A tryptophan, the only one in its sequence, sits on a strand at one side of the binding site of our target, a MoaB/Mog domain-containing protein from a Candidatus Lokiarchaeota archaeon. Every structure and binding effect described here is inferred by computation, not observed in an experiment.

The target sequence is: MTNEGIAKGLNREVIKNEDAYNSIKKAYNSAYEQGILKMRGMTKERKKMAYLPEGSTPLPNVRGTAPGVKLKENNITIFILPGVPAEMKKMFINIIKPILKEKEGSFHQKGFLLSGIGESQIAPYVTELEEKNPELWIKTHPRVGLAVEVEISITCFDKPNCEDLIDNVLAELKNIVQDLGGTIKKNKTK

The starting design, a 65-residue minibinder, is: QREEEFEKFAAKIIKKFLKKLKNKPDSIIIVFPGPDPDEDESYSFVYIVSKNGRIIEVYARFKKR

Predicted starting complex, target first:
Amino acid sequence: MTNEGIAKGLNREVIKNEDAYNSIKKAYNSAYEQGILKMRGMTKERKKMAYLPEGSTPLPNVRGTAPGVKLKENNITIFILPGVPAEMKKMFINIIKPILKEKEGSFHQKGFLLSGIGESQIAPYVTELEEKNPELWIKTHPRVGLAVEVEISITCFDKPNCEDLIDNVLAELKNIVQDLGGTIKKNKTK
Amino acid sequence: QREEEFEKFAAKIIKKFLKKLKNKPDSIIIVFPGPDPDEDESYSFVYIVSKNGRIIEVYARFKKR
């Protein structure tokens, strides 16, 4: 289901993955030999779990049976985890979290809350600023409330001048908000 | 029926995030599907998008009727 949806979005077929098939077969045969299961081998249900998006690398699932999925699309890596929370959490901790921790470094984020104008009014300027500043991630989040409010955050990773880059874009965004007739509320810095 | 709606949602969201990230190399997308789609609970996707191996949380939710 998740695999099928992601595969469709990538224009990929869902096909038998031989590494997944062999890993699933080995796991079920081992469980049978240990007396945990009454039936060894590849049943219909067991075979179906080996059908993954084309070009997938299966990820081991020590808490369950369905493999996780690793894909690459261009320079983007996609991980698909199982929907069962215990399986997902174990796989994330054992496989995903170590990969993320290898890239340890600095993290800088600043932002502000604006009112009086909507997200659609600021969006073209945010897009332009992200294109001009590829080091920065600029996010907008509409907030639920009595008035129209938009939270803006700017994030920069692992650059010696992150604070200056953020501050320059913040100042430009604040000027744009004021020119559009919006109101800037208190900044939050983490 | 619910499975088909979820599949369409997943396809649409992954396309959207790939387009957003086309100029941000080394990005990582993590798909956390929610509970079993046969439950009455809302599904949630939690996309964690990182640049240069850092985490930026981006959240998208599929709501069950």

That tryptophan is the target's W137. At the outset, the binder's first strand pairs with the target strand running from I76 to L81, while its first helix lies against the target's N-terminal residues. Each variant makes a swap in the incumbent, meaning the best design so far, and is compared with it.

Would the binder bind better or worse after L18R? Prediction: worse. In the binder's first helix, L18 rests against the target's E73 and I76. Arginine forms a salt bridge with E73 and touches L10, but gives up I76. An exposed salt bridge competes with water, and this one probably fails to repay the lost hydrophobic contact. The starting design remains the incumbent.

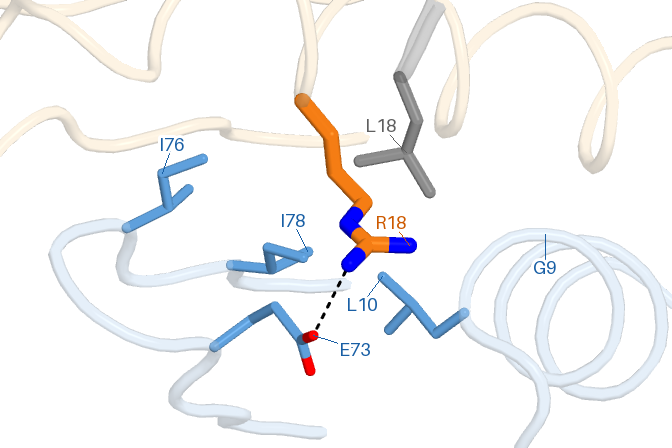
L18R among target residues G9, L10, E73, I76 and I78, with the old side chain in gray, the new one in orange and the target in blue. Only one of the repeated predictions is pictured each time, with dashes for its possible hydrogen bonds; the text follows the consensus of the predictions, so the two can differ.

Should the A10H variant be considered a downgrade from the incumbent? Prediction: no, an upgrade. In the same helix, A10 touches only the target's G5, whereas histidine reaches T2 as well. The pose shifts, bringing binder V31 against target I6 and binder F32 against target F107 and W137, while binder I56 leaves W137 and F157. The ring may fill space that alanine leaves empty, though the benefit could also come from the resettled pose. A10H is carried forward.

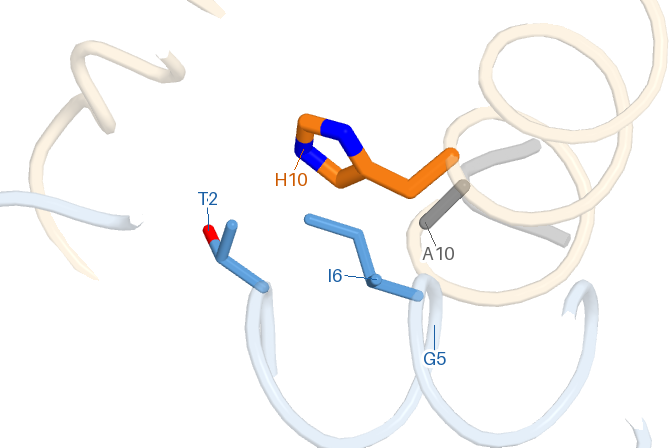
A10H beside target T2, G5 and I6, with the old binder laid onto the new pose.

Does P33L confer improved recognition of the target? Prediction: no, recognition is about the same. P33, on the binder's first strand, nestles against the target's T2, L81 and P82, while leucine meets only G83. As the pose shifts, binder F32 loses target F92, F107 and W137, but binder H10 gains a hydrogen bond to T2, and binder K24 and K51 find W137 and F157, respectively. These changes may roughly cancel. Proline stays.

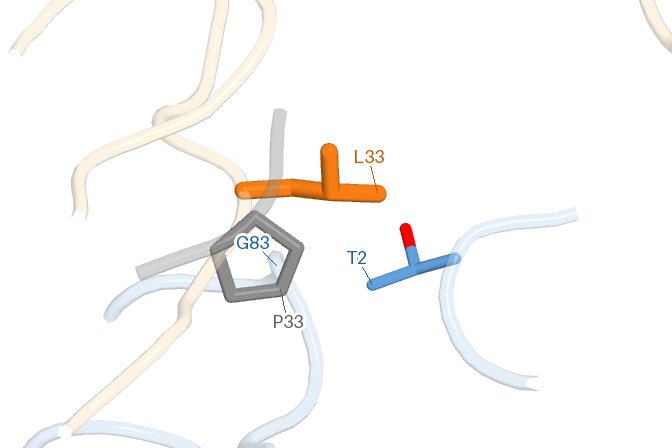
P33L near target T2 and G83, with the old binder laid onto the new pose.

Is it true that E3Y would leave binding unaffected? Prediction: yes, essentially unaffected. Near the start of the binder's first helix, glutamate and tyrosine both lean on the target's M1. The aromatic ring finds no new partner, which suggests that this peripheral position is not selective. The swap is not kept.

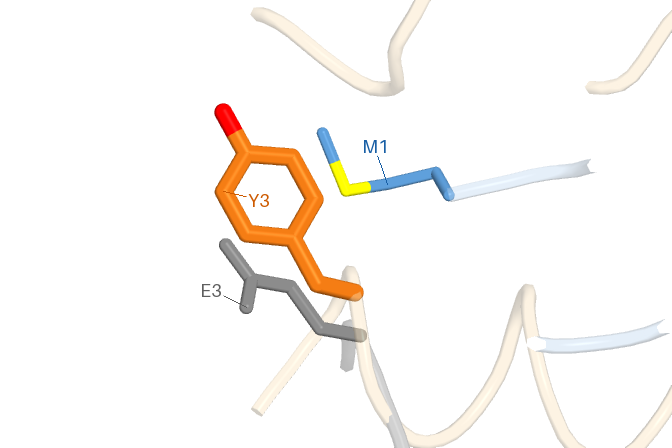
E3Y next to target M1.

Would binding be stronger or weaker after I14E? Prediction: far weaker. I14 projects from the binder's first helix toward the target's I6, G9 and I78, and glutamate retains only I6. The pose shifts, and binder L18 and I30 come away from target I76 and F79, despite new contacts around W137. A carboxylate is costly to bury among nonpolar groups, which likely explains the drop. Isoleucine stays.

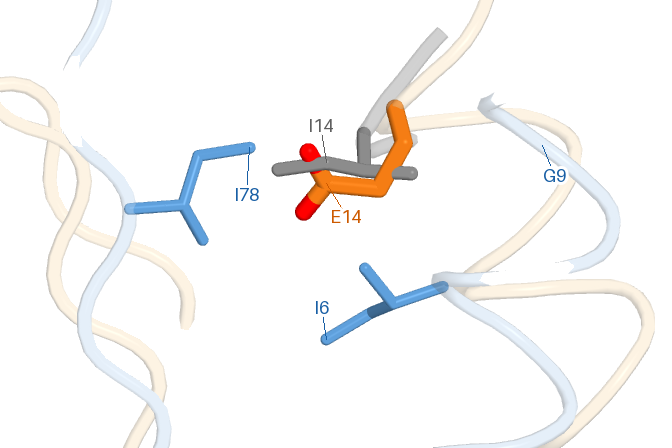
I14E with target I6, G9 and I78, the old binder laid onto the new pose.

We would like to know whether I55Y is a step down from the incumbent. Prediction: yes, a downgrade. I55, on the binder's third strand, touches the target's D158. Tyrosine makes no lasting contact with the target, and in the shifted pose binder F32 loses W137. The larger ring may fit poorly here and disturb how the sheet sits. The incumbent is unchanged.

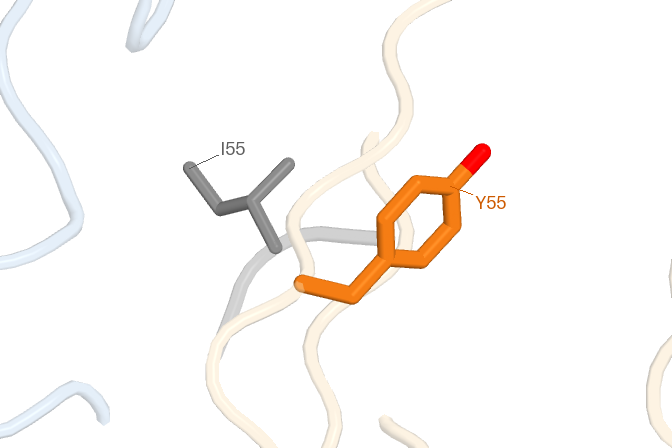
I55Y, with the old binder laid onto the new pose and no target residue near enough to draw.

Does I29K improve recognition of the target? Prediction: no, recognition worsens greatly. I29 lies in the middle of the binder's first strand, with its side chain against the target's I76 and I78 and its backbone hydrogen-bonded to T77 and F79. Lysine holds none of these, and the binder adopts a different pose. A charge on this hydrophobic surface seems to undo the strand pairing itself, so the swap is discarded.

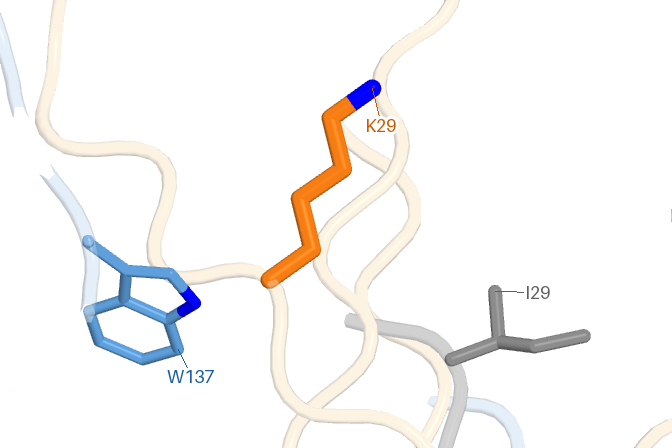
I29K with target W137, the old binder laid onto the new pose.

Would V31W leave binding to the target unaffected? Prediction: no, binding would drop. Further along that strand, V31 contacts the target's I6 and I80 and makes backbone hydrogen bonds with F79 and L81. Tryptophan keeps all of this and adds T2, but the pose shifts. Binder I14, I30 and F32 lose target I78, F79 and F107, respectively, although I14 picks up L10 and binder I56 regains W137. The bulky ring probably pushes its neighbors out of place. Valine stays.

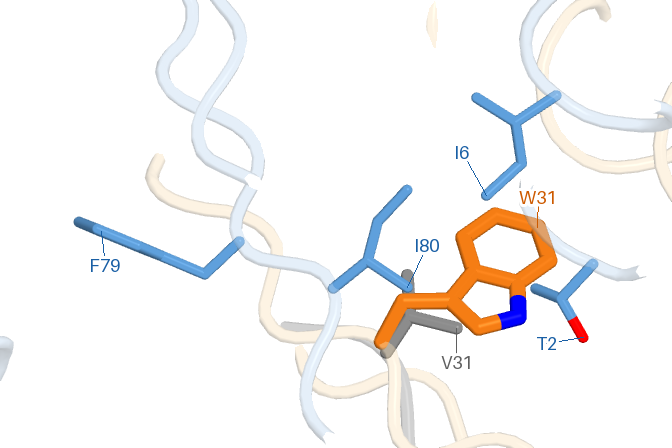
V31W among target T2, I6, F79 and I80, with the old binder laid onto the new pose.

Would the binder bind better or worse after I30Y? Prediction: neither, it should be similar. I30 points from the other face of the strand toward the target's F79, L81 and I96. Tyrosine lets go of L81 and reaches F92 and L100, while binder F32 loses F92, F107 and W137 in the shifted pose. This hydrophobic patch appears to have room for a ring, but the contacts are redistributed with no net benefit. The incumbent stands.

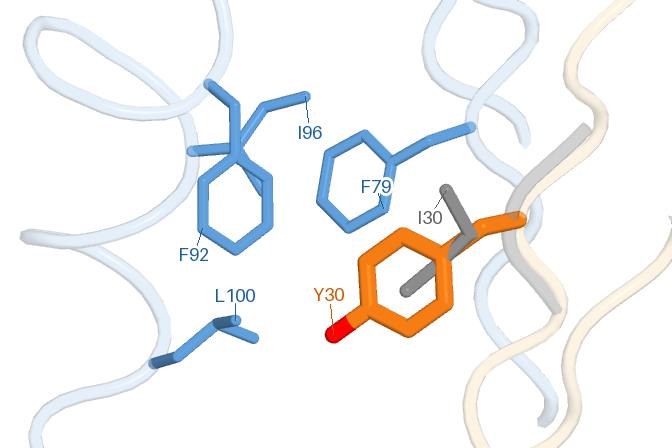
I30Y with target F79, F92, I96 and L100, the old binder laid onto the new pose.

Should P37A be considered a downgrade? Prediction: yes, it falls below the incumbent. P37, in the loop after the binder's first strand, touches the target's M1, and alanine has no stable partner there. The pose shifts, with binder V31 losing target I80 and binder F32 losing F92 and F107. Proline may help both through its own contact and by stiffening the loop, and it is retained.

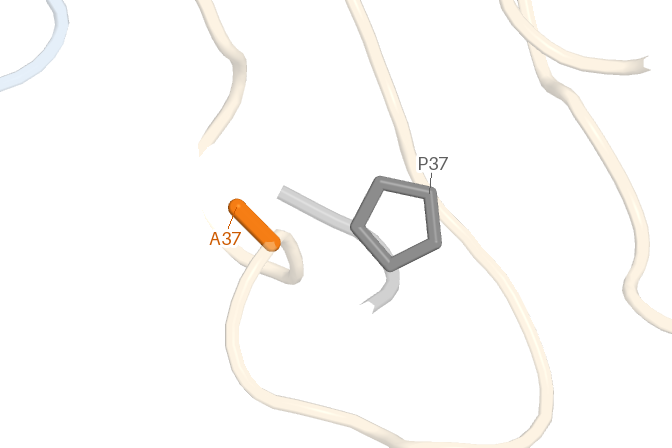
P37A, with the old binder laid onto the new pose and no target residue within drawing range.

Does I30A confer better recognition of the target? Prediction: no, recognition worsens. Where isoleucine fits against the target's F79, L81 and I96, alanine only grazes F79 and I96. The pose shifts, and binder V31, F32 and P37 also lose contacts. Since tyrosine is tolerated here, the likely requirement is enough hydrophobic bulk to cover the patch. The swap is dropped.

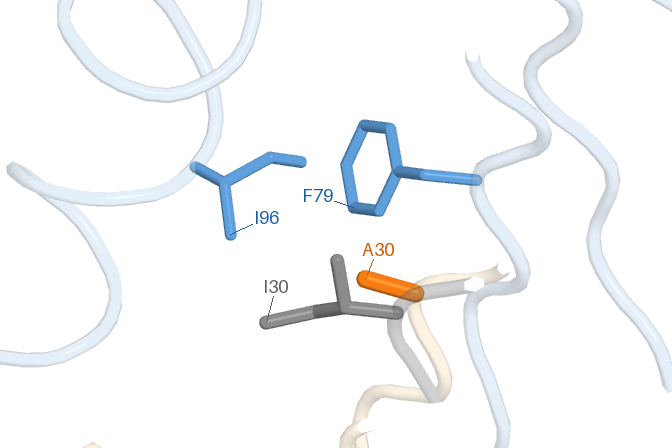
I30A near target F79 and I96, with the old binder laid onto the new pose.

Is it true that I29S would make no difference to binding? Prediction: no, binding would drop sharply. Serine preserves the backbone hydrogen bonds to the target's T77 and F79 but loses isoleucine's side-chain contacts with I76 and I78. In the shifted pose, binder I30 and F32 lose some of their aromatic partners too. Taken with the lysine result, this suggests that the pairing needs a nonpolar side chain to support it. Isoleucine stays.

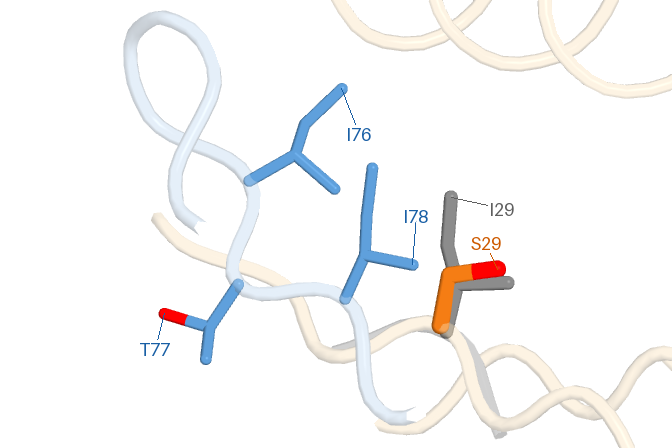
I29S along target I76, T77 and I78, with the old binder laid onto the new pose.

Would the binder hold its target more or less tightly after P33T? Prediction: less tightly. Threonine exchanges proline's close fit against the target's T2, L81 and P82 for a hydrogen bond to T2 and a backbone bond with G83. The pose shifts, separating binder I30 and V31 from target F79 and I80. Leucine gives up the same proline contacts without a predicted penalty, so their loss cannot be the whole explanation. Perhaps this spot prefers a nonpolar residue. Proline is kept.

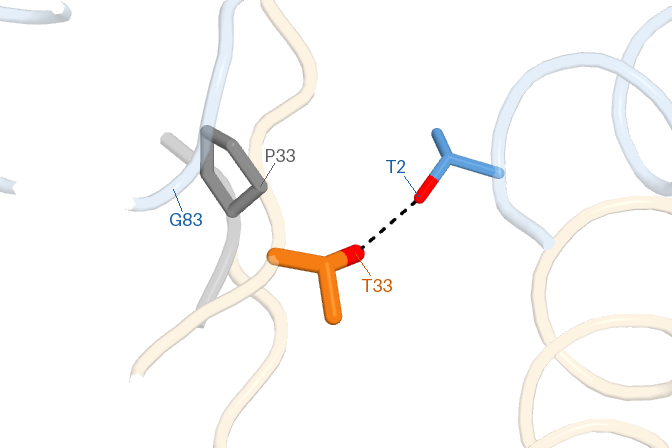
P33T beside target T2 and G83, with the old binder laid onto the new pose.

We would like to know whether the I29F variant ranks below the incumbent. Prediction: no, it is essentially a lateral move. Phenylalanine maintains the backbone bonds to the target's T77 and F79 and still covers I78, though it loses I76 and the pose shifts. Set against serine and lysine, it suggests that a sizable hydrophobic side chain matters more here than its exact shape. The incumbent carries on.

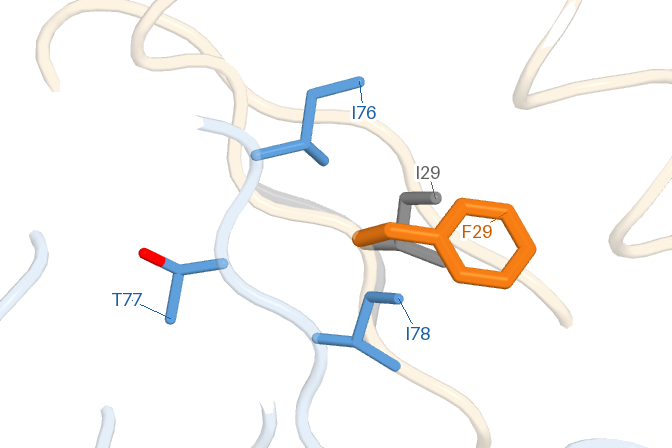
I29F along target I76, T77 and I78, with the old binder laid onto the new pose.

Does I48F improve recognition? Prediction: no, recognition worsens. I48, on the binder's second strand, only brushes the target's S106 and F157, while phenylalanine settles against W137 and F157. An aromatic cluster would ordinarily look favorable, so the contacts do not explain this result. The swap is set aside.

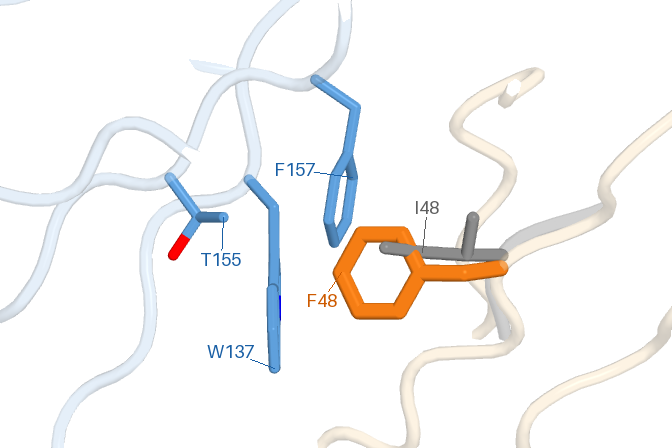
I48F with target W137, T155 and F157.

Is it true that E7G would leave binding unchanged? Prediction: yes, essentially unchanged. E7, in the binder's first helix, contacts the target's M1, E4 and G5, which puts its negative charge close to that of E4. Glycine merely skims T2, G5 and I6. The pose shifts, moving binder H10 from target T2 and G5 to I6 and giving binder K15 a hydrogen bond to the backbone of G9. Relief of charge repulsion may be offset by lost contact and by glycine's poor fit to a helix. Glutamate stays.

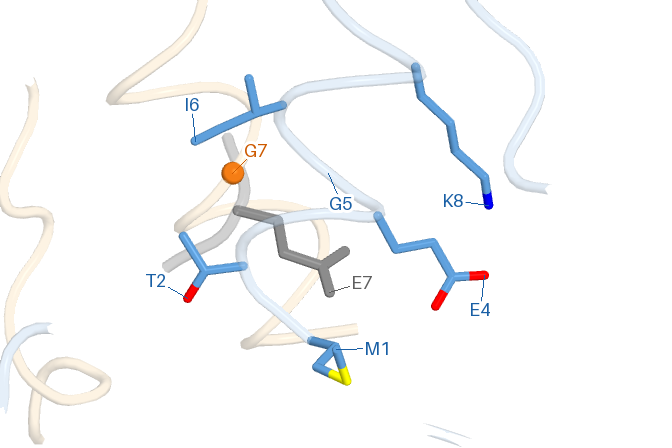
E7G facing target M1, T2, E4, G5, I6 and K8.

Would the binder bind better or worse after I28M? Prediction: better. I28, on the binder's first strand, lies against the target's F79 and I99. Methionine keeps both and extends to L100. Nearby, binder N23 gains hydrogen bonds with target N74 and N75, while binder L18 loses target L10. The longer, flexible side chain plausibly fills more of the hydrophobic patch, and the new loop contacts may contribute. This variant becomes the incumbent.

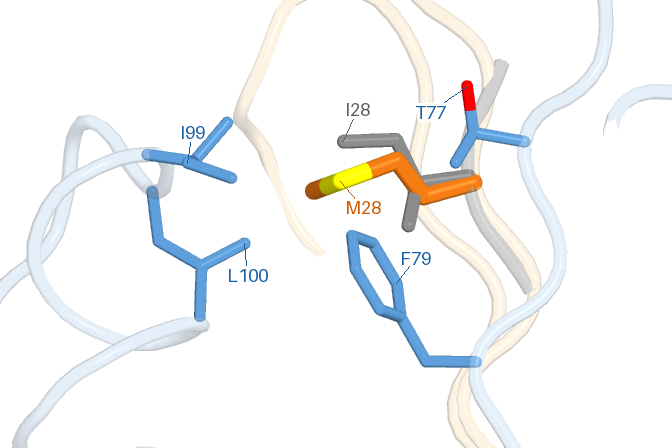
I28M among target T77, F79, I99 and L100.

Should K8E be considered a downgrade from the incumbent? Prediction: no, essentially a lateral move. The binder's K8, in its first helix, has no persistent target contact. Glutamate forms a salt bridge with the target's own K8, but binder E7 loses its bridge to that same lysine, and binder N23 loses its bond to target N75. One bridge seems simply to replace another, and the swap is not kept.

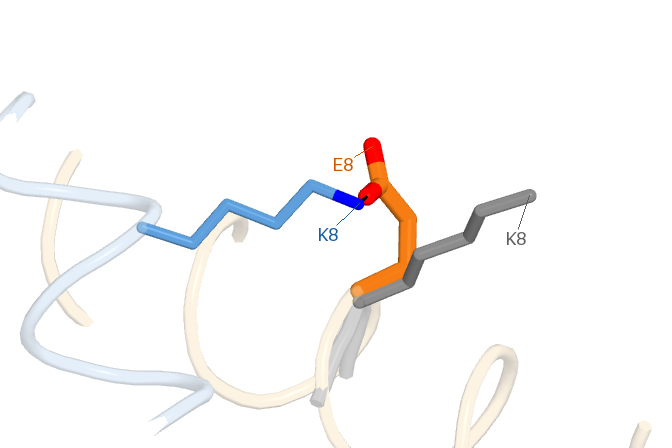
The binder's K8E swap beside the target's K8.

The best design overall is A10H+I28M. It is predicted to bind far better than the starting design, and its interface is modelled with confidence.

Its sequence is: QREEEFEKFHAKIIKKFLKKLKNKPDSMIIVFPGPDPDEDESYSFVYIVSKNGRIIEVYARFKKR

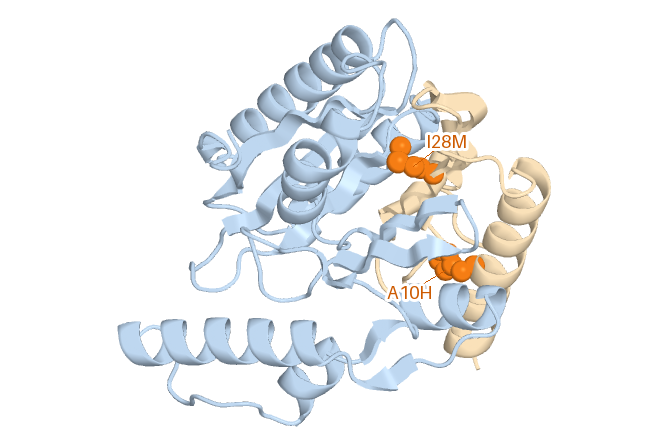
The whole final complex, with the target in pale blue, the binder in pale orange and the side chains that differ from the start as orange spheres.

The predictions favor a binder whose first strand pairs with the target's T77, F79 and L81 and carries hydrophobic side chains on both faces. On one face, binder position 29 needs a substantial nonpolar residue, isoleucine or phenylalanine, over target I78, and position 31 suits valine better than tryptophan. On the other, methionine at 28 reaches target I99 and L100, isoleucine or tyrosine at 30 covers F79 and I96, and F32 sits among L81, M88, F92, F107, W137 and F157.

In the binder's helix, the predictions favor histidine at 10 against target T2 and G5, with hydrophobic residues at 14 and 18 over target I78 and I76. They also support proline at binder position 37 and proline or leucine at 33, while positions 3, 7 and 8 tolerate the swaps tried. They argue against charges at 14, 18 and 29, small side chains at 29 and 30, and large aromatic rings at 31, 48 and 55. An added salt bridge or hydrogen bond is not enough by itself to improve predicted binding, especially when it comes at the expense of hydrophobic contact.